# Mutating a nanobody against a bacterial protein-tyrosine-phosphatase

A phenylalanine flanked by acidic residues stands out in the C-terminal tail of this bacterial protein-tyrosine-phosphatase. That tail, nearby loops and several helices formed the site for a nanobody. All structures and outcomes here were computed, with designs judged at the predicted interface, and nothing was measured.

Target sequence: MTKRVLFVCMGNICRSPAGEAVMRRFAQEYGADVVVESAGTHGYHVGKRPDPRMRAAAEARGYEMFSHARQVQPKDLEPGAYDLVLAMDTENHTYLHSLAKGTKSHIRMFGDYLDDRWPKDVPDPYYGEEEGFTEVLDMLEEGCPVILQTLVGEGIFEGEFDD

Starting nanobody: QVQLVESGGGLVQAGGSLKVSCAASGRTDRIKEVAWFRQAPGKEREFVSGIYNSGKTRYADSVKGRFTISRDNTKNTVSLQMDSLKPEDTAVYYCAAARVVIPRGSPLRWYRYWGQGTQVTVSS

Co-folded model of the target and the binder:
């Protein structure tokens, strides 16, 4: 009954932990029974807290980032581990298919859930300016509610009606 | 890409009626809810009424029984009929839309598309 979601980017210090934090907040607001986690394709930052710039941008919008970086493992991609695995960009997506040794329908691009005004890839903000971090959050705020409703359905969110 | 355009605002005497409309264009097939918000000078934007794709409706307590939200799917238009208007209804009225069904009391960030607003002024 509980749905499980994994966000994946390269280092697990910017985009995917932000995705974890934003999705968790929306899940709480929905009253949805969803567990959200994140991981990286690479192990450069294993054990570290999220990038301070990403944390600052997220906290300014009321999102809490408590994760510690970890590297995604083949077992994370096996049936029953996660209901949905979200790659932040095309390189992450390609890596995950290679690690899973084939195409898996539950491994999706985050961009698949965005309005077509956005690029397909969520840009890596690590080497950029402050605007990169706020852009990541803008994309996450647009996509995460759609993903949650796809996972848990619309009926539990309609709430009280007056008609 | 969804665009929302409000119309029908204006000046009306207390006790009168006014109808505001929101025309949606672009990629509207994924819109799950259209809602009206209003903002008076110096106040925060507040929910007024919403209509879901299912046809179910919601109303803020302050407007229940006086306002009626409706949808014309053939014209991609959502309208708000406002009856028994009061000076405290004076505000800019905004049309907003979301690609999800939104729980009562949710923050404004759930609505990703917004119109420019239309002024409604109720004189005594």
């Amino acid at each position: 009954m509980t749905k499980r979601v994994l966000f994946v980017c390269m280092g697990n210090i910017c985009r995917s932990p932000a995705g974890e934090a934003v999705m968790r907040r929306f899940a709480q607001e929905y009253g949805a029974d969803v567990v959200v986690e994140s991981a990286g394709t690479h192990g450069y930052h294993v054990g570290k807290r999220p990038d301070p710039r990403m944390r600052a941008a997220a906290e300014a919008r009321g999102y809490e980032m408590f994760s510690h970086a970890r590297q995604v493992q083949p077992k994370d991609l096996e049936p029953g581990a996660y209901d949905l695995v979200l790659a932040m960009d095309t390189e992450n997506h390609t890596y995950l298919h290679s690690l899973a040794k084939g195409t898996k329908s539950h491994i999706r691009m985050f961009g698949d859930y965005l309005d077509d005004r956005w690029p397909k890839d969520v840009p890596d903000p690590y080497y950029g300016e402050e605007e990169g971090f706020t852009e990541v959050l803008d994309m996450l705020e647009e996509g995460c509610p759609v993903i949650l409703q796809t996972l848990v359905g619309e009926g539990i969110f309609e709430g009280e009606f007056d008609d | 890409q969804v665009q929302l355009v409000e119309s029908g605002g204006g000046l009306v005497q207390a006790g009168g009626s006014l109808k505001v409309s929101c025309a949606a264009s672009g990629r509207t097939d994924r819109i799950k809810e259209v809602a009206w918000f209003r903002q008076a000078p110096g106040k925060e934007r507040e929910f007024v009424s919403g209509i879901y794709n299912s046809g179910k409706t919601r109303y803020a307590d302050s407007v229940k029984g006086r306002f009626t939200i409706s949808r014309d799917n053939t014209k991609n238009t959502v309208s708000l009929q406002m009856d028994s208007l009061k000076p405290e209804d004076t505000a800019v009225y905004y049309c907003a839309a979301a690609r999800v069904v939104i729980p009562r009391g949710s923050p404004l960030r759930w609505y990703r598309y917004w119109g420019q607003g239309t002024q409604v002024t109720v004189s005594s």

Numbering runs sequentially along each chain, without an antibody scheme. Every mutation was made in the nanobody and compared with the parent, meaning the best design up to then.

## Round 1: Arg99→Tyr

Arg99→Tyr in CDR3 was predicted to diminish binding. The arginine had hydrogen-bonded to the backbone of target Tyr113 and rested against target Val146. The mutant could not be placed reliably, perhaps because a rigid ring could not reproduce arginine's flexible reach.

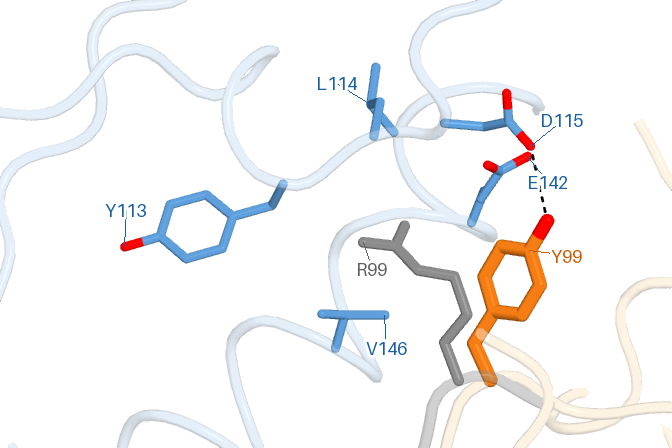
Arg99→Tyr near target Tyr113 and Val146, with the old side chain gray, the new one orange and target residues blue. Only one of the repeated predictions is pictured each time, with dashes for its possible hydrogen bonds; some don't hold up in repeat predictions, and the text doesn't count them.

## Round 2: Tyr113→Asn

With Tyr113→Asn in the nanobody's CDR3, the modelled interface deteriorated. Tyrosine had hydrogen-bonded to target Asp115. Asparagine can also donate hydrogen bonds but was probably too short, and its binding geometry remained uncertain.

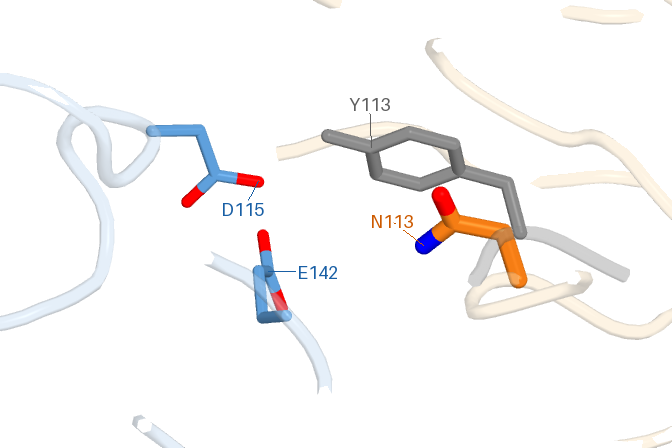
Tyr113→Asn with target Asp115 and Glu142.

## Round 3: Tyr113→Asp

Tyr113→Asp came out behind in the prediction. No dependable pose emerged, but replacing the hydrogen-bond partner of target Asp115 with a short, negative side chain plausibly added repulsion to the loss of reach.

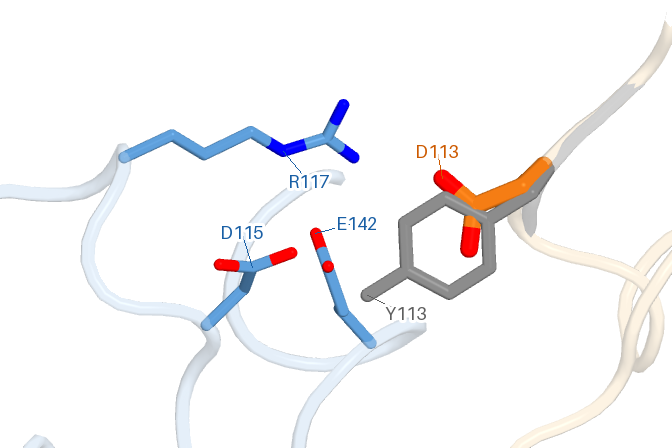
Tyr113→Asp, laid onto the parent's pose, with target Asp115, Arg117 and Glu142.

## Round 4: Pro107→Val

Pro107→Val in CDR3 was predicted to be tolerated, without a gain. Proline had leaned on target Glu29, whereas valine made no lasting contact. Nanobody Arg109 picked up packing against target Arg25, possibly compensating. The parent stayed.

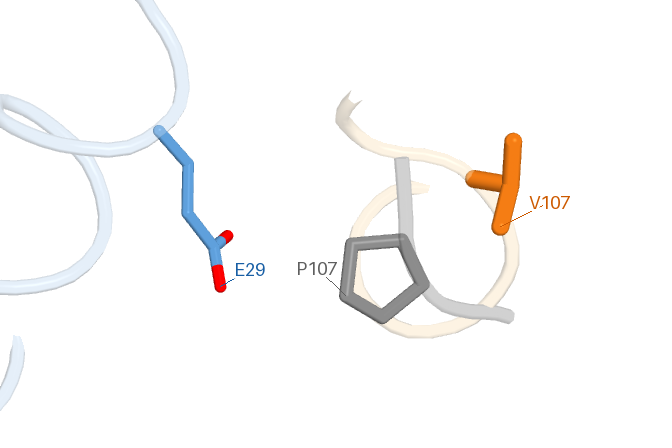
Pro107→Val beside target Glu29.

## Round 5: Trp110→Tyr

Trp110→Tyr in CDR3 was predicted to be severely damaging. The indole had nestled against the target's helical Phe26, Tyr30 and Pro145 while hydrogen-bonding to Glu29. The mutant had no trustworthy placement, suggesting that a smaller ring could not both cover this hydrophobic patch and satisfy the acid.

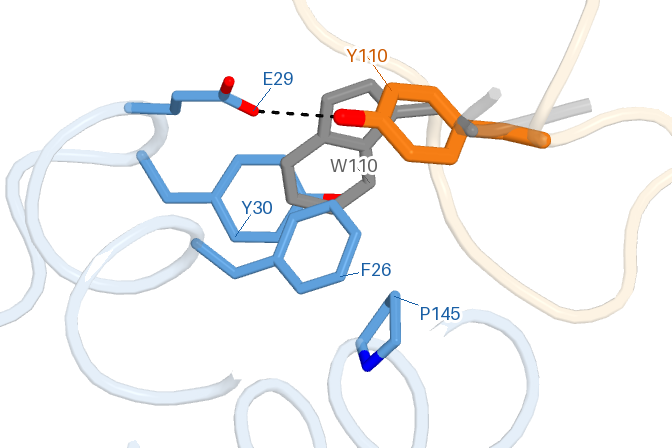
Trp110→Tyr with target Phe26, Glu29, Tyr30 and Pro145.

## Round 6: Ser54→Asn and Pro103→Gly

Ser54→Asn in CDR2 with Pro103→Gly in CDR3 left predicted binding about level, so neither was kept. Either residue at 54 only grazed target Glu158. Glycine traded proline's packing on target Tyr30 and Phe157 for a main-chain hydrogen bond with Phe157, while nanobody Arg104 lost its salt bridge to target Asp162. These changes may have balanced out.

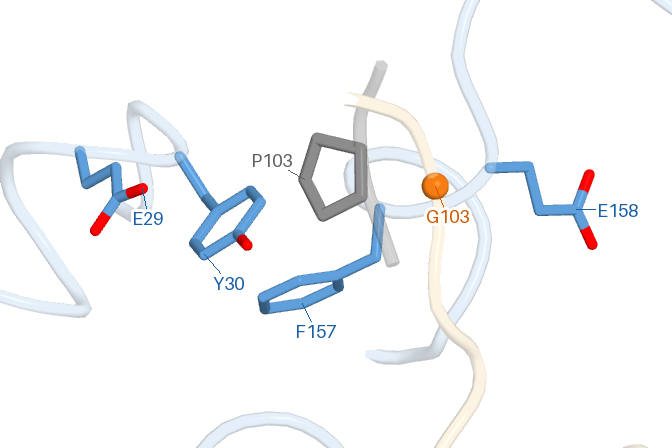
Pro103→Gly with target Tyr30 and Phe157.

## Round 7: Val101→Asn and Pro103→Tyr

The CDR3 double mutant Val101→Asn, Pro103→Tyr was predicted to bind worse. Valine had made a backbone hydrogen bond to target Gln149 and touched Glu154, Phe157 and Glu158, while proline lay against the target's aromatic rings. The new pose was unresolved, and either added polarity at 101 or bulk at 103 could have been responsible.

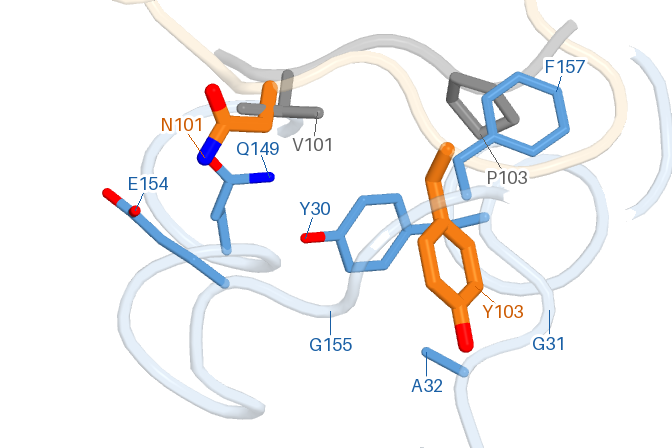
Val101→Asn and Pro103→Tyr with target Tyr30, Gln149, Glu154 and Phe157.

## Round 8: Pro107→Leu

Pro107→Leu was predicted to boost binding and became the parent. Leucine preserved the packing on target Glu29 that the shorter valine had lost. Nanobody Arg104 exchanged its salt bridge with target Asp162 for a hydrogen bond to the Glu29 backbone, and nanobody Trp110 reached target Leu148. The loop may have settled more snugly against the helices.

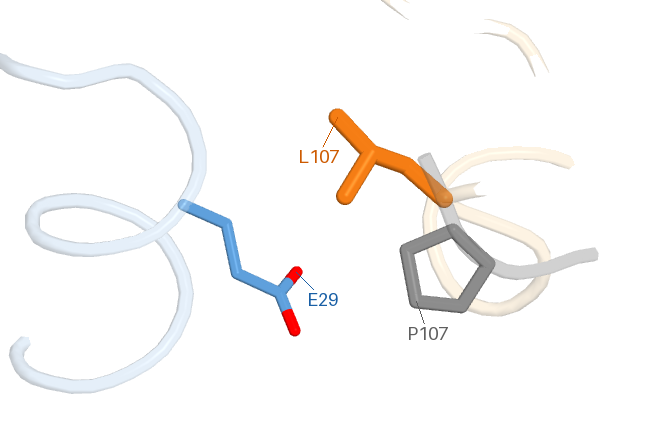
Pro107→Leu beside target Glu29.

## Round 9: Tyr52→Arg and Thr57→Asn

The modelled interface improved with Tyr52→Arg and Thr57→Asn in CDR2, and both were carried forward. Arginine packed on target Phe161 as tyrosine had, and its charge may have suited the acidic tail. Threonine had no persistent contact in the parent, while asparagine brushed target Phe161 and Asp162. Nanobody Trp110 gained packing on target Glu29 and left Leu148. This round alone could not apportion credit.

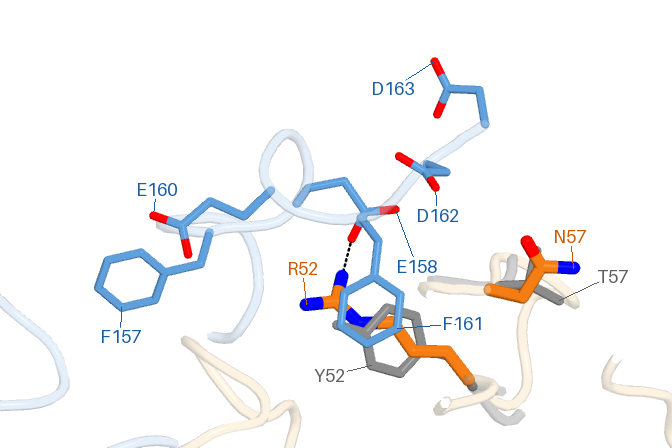
Tyr52→Arg and Thr57→Asn with target Glu160, Phe161 and Asp162.

## Round 10: Asn57→Ala

Asn57→Ala made no appreciable difference to predicted binding. Alanine dropped the faint contacts with target Phe161 and Asp162, implying that they had contributed little. Asparagine remained.

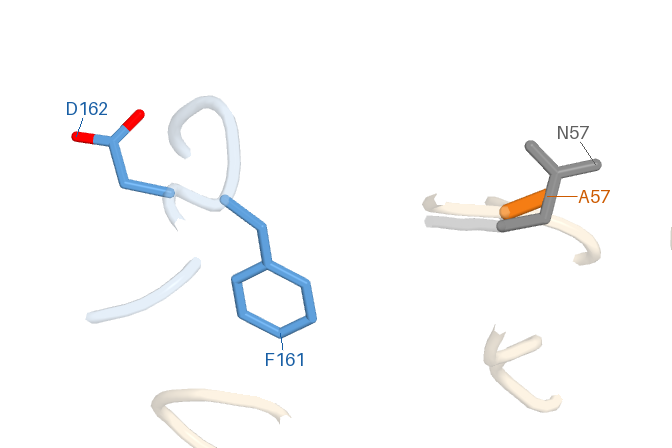
Asn57→Ala near target Phe161 and Asp162.

## Round 11: Ile102→Val

Ile102→Val in CDR3 came out ahead in the prediction and joined the parent. Neither side chain consistently touched the target, so the contacts did not explain the gain. An effect on loop shape is only a guess.

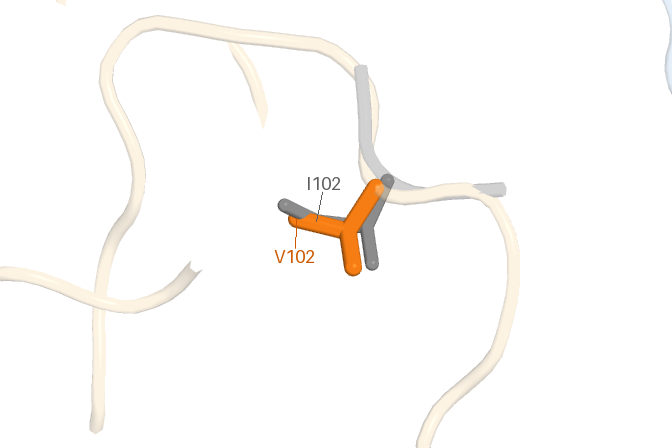
Ile102→Val, with no target residue close enough to draw.

## Round 12: Arg104→Tyr and Leu107→Lys

Together, Arg104→Tyr and Leu107→Lys in CDR3 were predicted to be damaging. Tyrosine lay against target Glu160 instead of bonding to the Glu29 backbone, and lysine only skimmed Glu29 despite its opposite charge. Elsewhere, nanobody Lys56, Asn57 and Arg99 gained contacts with target Phe161, Asp162 and Glu142, respectively. Loosening the hold on Glu29 apparently outweighed these, though neither mutation was tested alone.

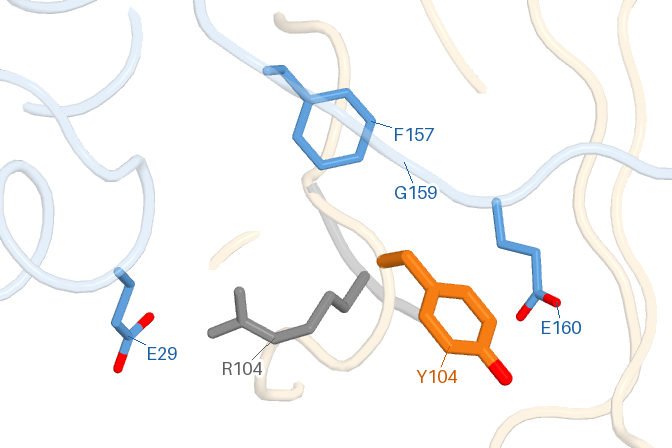
Arg104→Tyr with target Glu29 and Glu160.

## Round 13: Asn57→Thr

The reversion Asn57→Thr was neutral in the prediction and was not adopted. Asparagine had grazed target Asp162, and threonine grazed both it and Phe161, which nanobody Glu33 now also touched. This indifference at 57 pointed to Arg52 as the likelier source of round 9's gain.

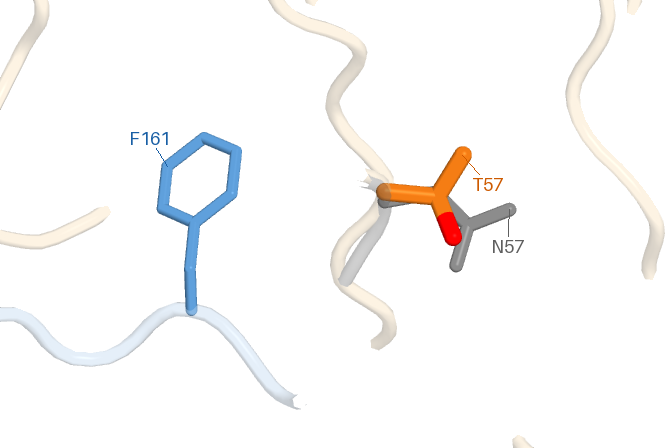
Asn57→Thr near target Phe161.

## Round 14: Val101→Ile

Val101→Ile was predicted to bind about as well as the parent, which was retained. Both residues made the backbone hydrogen bond to target Gln149 and packed on Glu154, so the extra carbon seemed to add nothing.

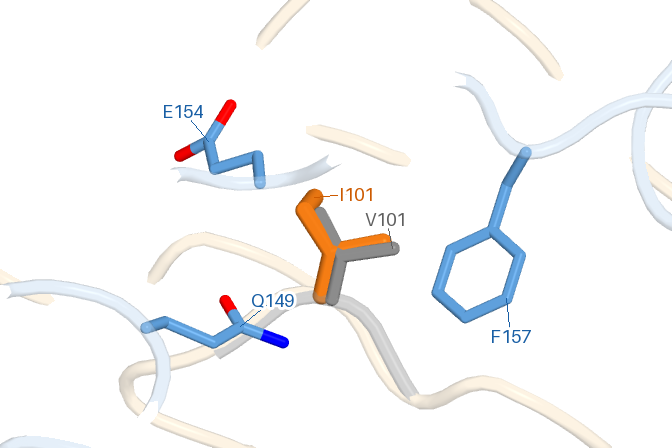
Val101→Ile with target Gln149, Glu154 and Phe157.

## Round 15: Arg112→Thr

For Arg112→Thr in CDR3, the modelled interface held steady, and arginine stayed. Threonine kept the packing on target Glu142 but gave up the salt bridge to Glu141 and a backbone hydrogen bond to Arg117. Relief from repulsion by target Arg117 may have compensated, along with nanobody Arg99 pairing with target Glu142 and Val101 touching target Phe157.

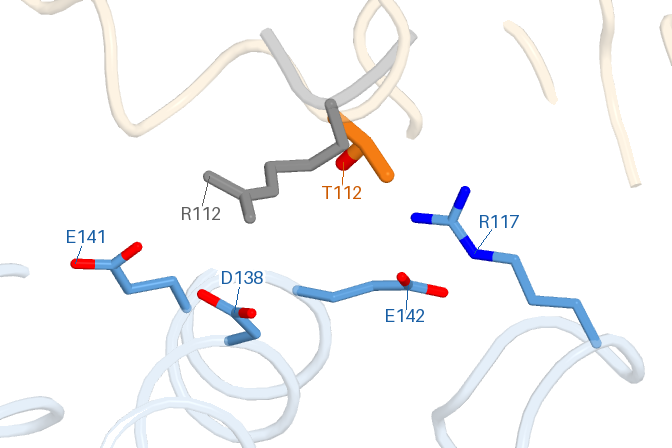
Arg112→Thr with target Arg117, Glu141 and Glu142.

## Round 16: Val100→Phe and Tyr113→Leu

Predicted binding diminished sharply with Val100→Phe and Tyr113→Leu in CDR3. Valine had sat against target Pro145, Val146 and Gln149, and tyrosine had bonded to target Asp115 while packing on it and Arg117. No convincing pose was found. Crowding by phenylalanine and loss of the hydroxyl were both plausible causes.

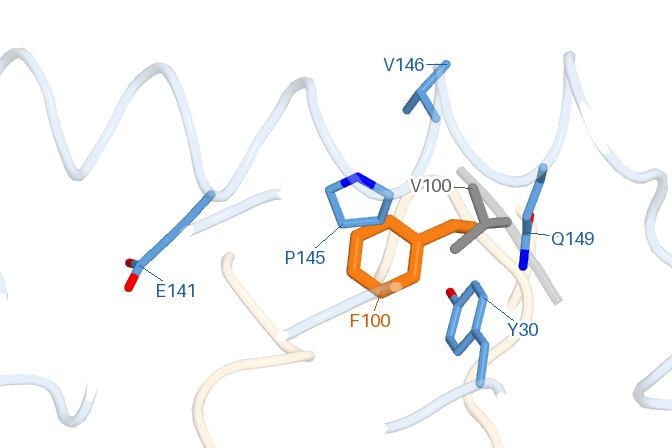
Val100→Phe with target Pro145, Val146 and Gln149.

## Round 17: Arg99→Asn and Tyr113→Ile

Combining Arg99→Asn with Tyr113→Ile put the design behind in the prediction. Asparagine lost arginine's hold on target Tyr113 and Val146 and scarcely reached Asp115, while isoleucine kept none of tyrosine's contacts. Nanobody Arg112 also lost its bond to target Arg117, and a new one from Arg52 to the target's Phe157 backbone apparently could not compensate. Both shorter side chains may have contributed.

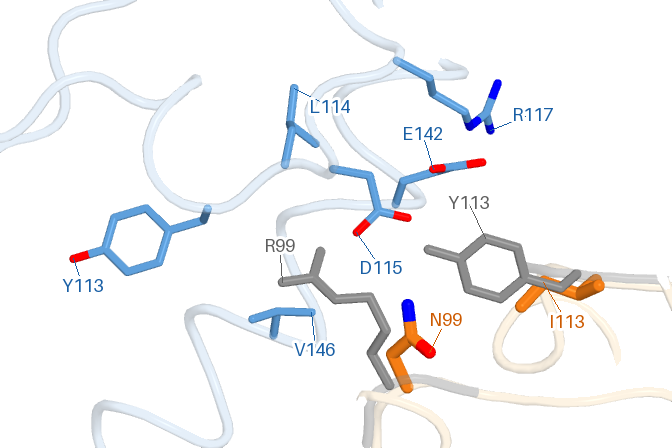
Arg99→Asn and Tyr113→Ile with target Tyr113, Asp115, Arg117 and Val146.

## The resulting design

The best design came from round 11 and carried Tyr52→Arg, Thr57→Asn, Ile102→Val and Pro107→Leu. It was predicted to bind far better than the start, with moderate confidence in the modelled interface.

Final nanobody: QVQLVESGGGLVQAGGSLKVSCAASGRTDRIKEVAWFRQAPGKEREFVSGIRNSGKNRYADSVKGRFTISRDNTKNTVSLQMDSLKPEDTAVYYCAAARVVVPRGSLLRWYRYWGQGTQVTVSS

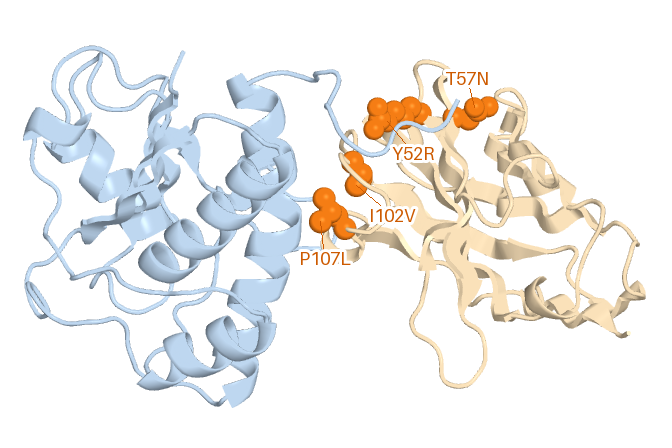
The final complex, with the target pale blue, the nanobody pale orange and side chains differing from the start as orange spheres.

## What this target wants

The predictions favor an interface carried by CDR3, with tryptophan at 110 covering target Phe26, Tyr30 and Pro145 and bonding to Glu29. They also favor long hydrogen-bond donors, namely nanobody Arg99 for the target's Tyr113 backbone and nanobody Tyr113 for target Asp115. Every variant that replaced one of these fared worse.

Around target Glu29, the preferred combination was leucine at 107 with arginine at 104. Compact aliphatic residues suited 100 and 101 along the helix bearing target Gln149, and valine was favored at 102 for unclear reasons. In CDR2, arginine at 52 probably suited target Phe161 and its acidic neighbours, while 57 and CDR3's 112 tolerated the substitutions tried.

The predictions argue against shrinking 110 or putting short or acidic side chains at nanobody 113. Bulky rings at 100 and 103 are also suspect, though they were only tried in pairs of mutations. Adding a salt bridge did not guarantee a better predicted interface, nor did losing one necessarily harm it.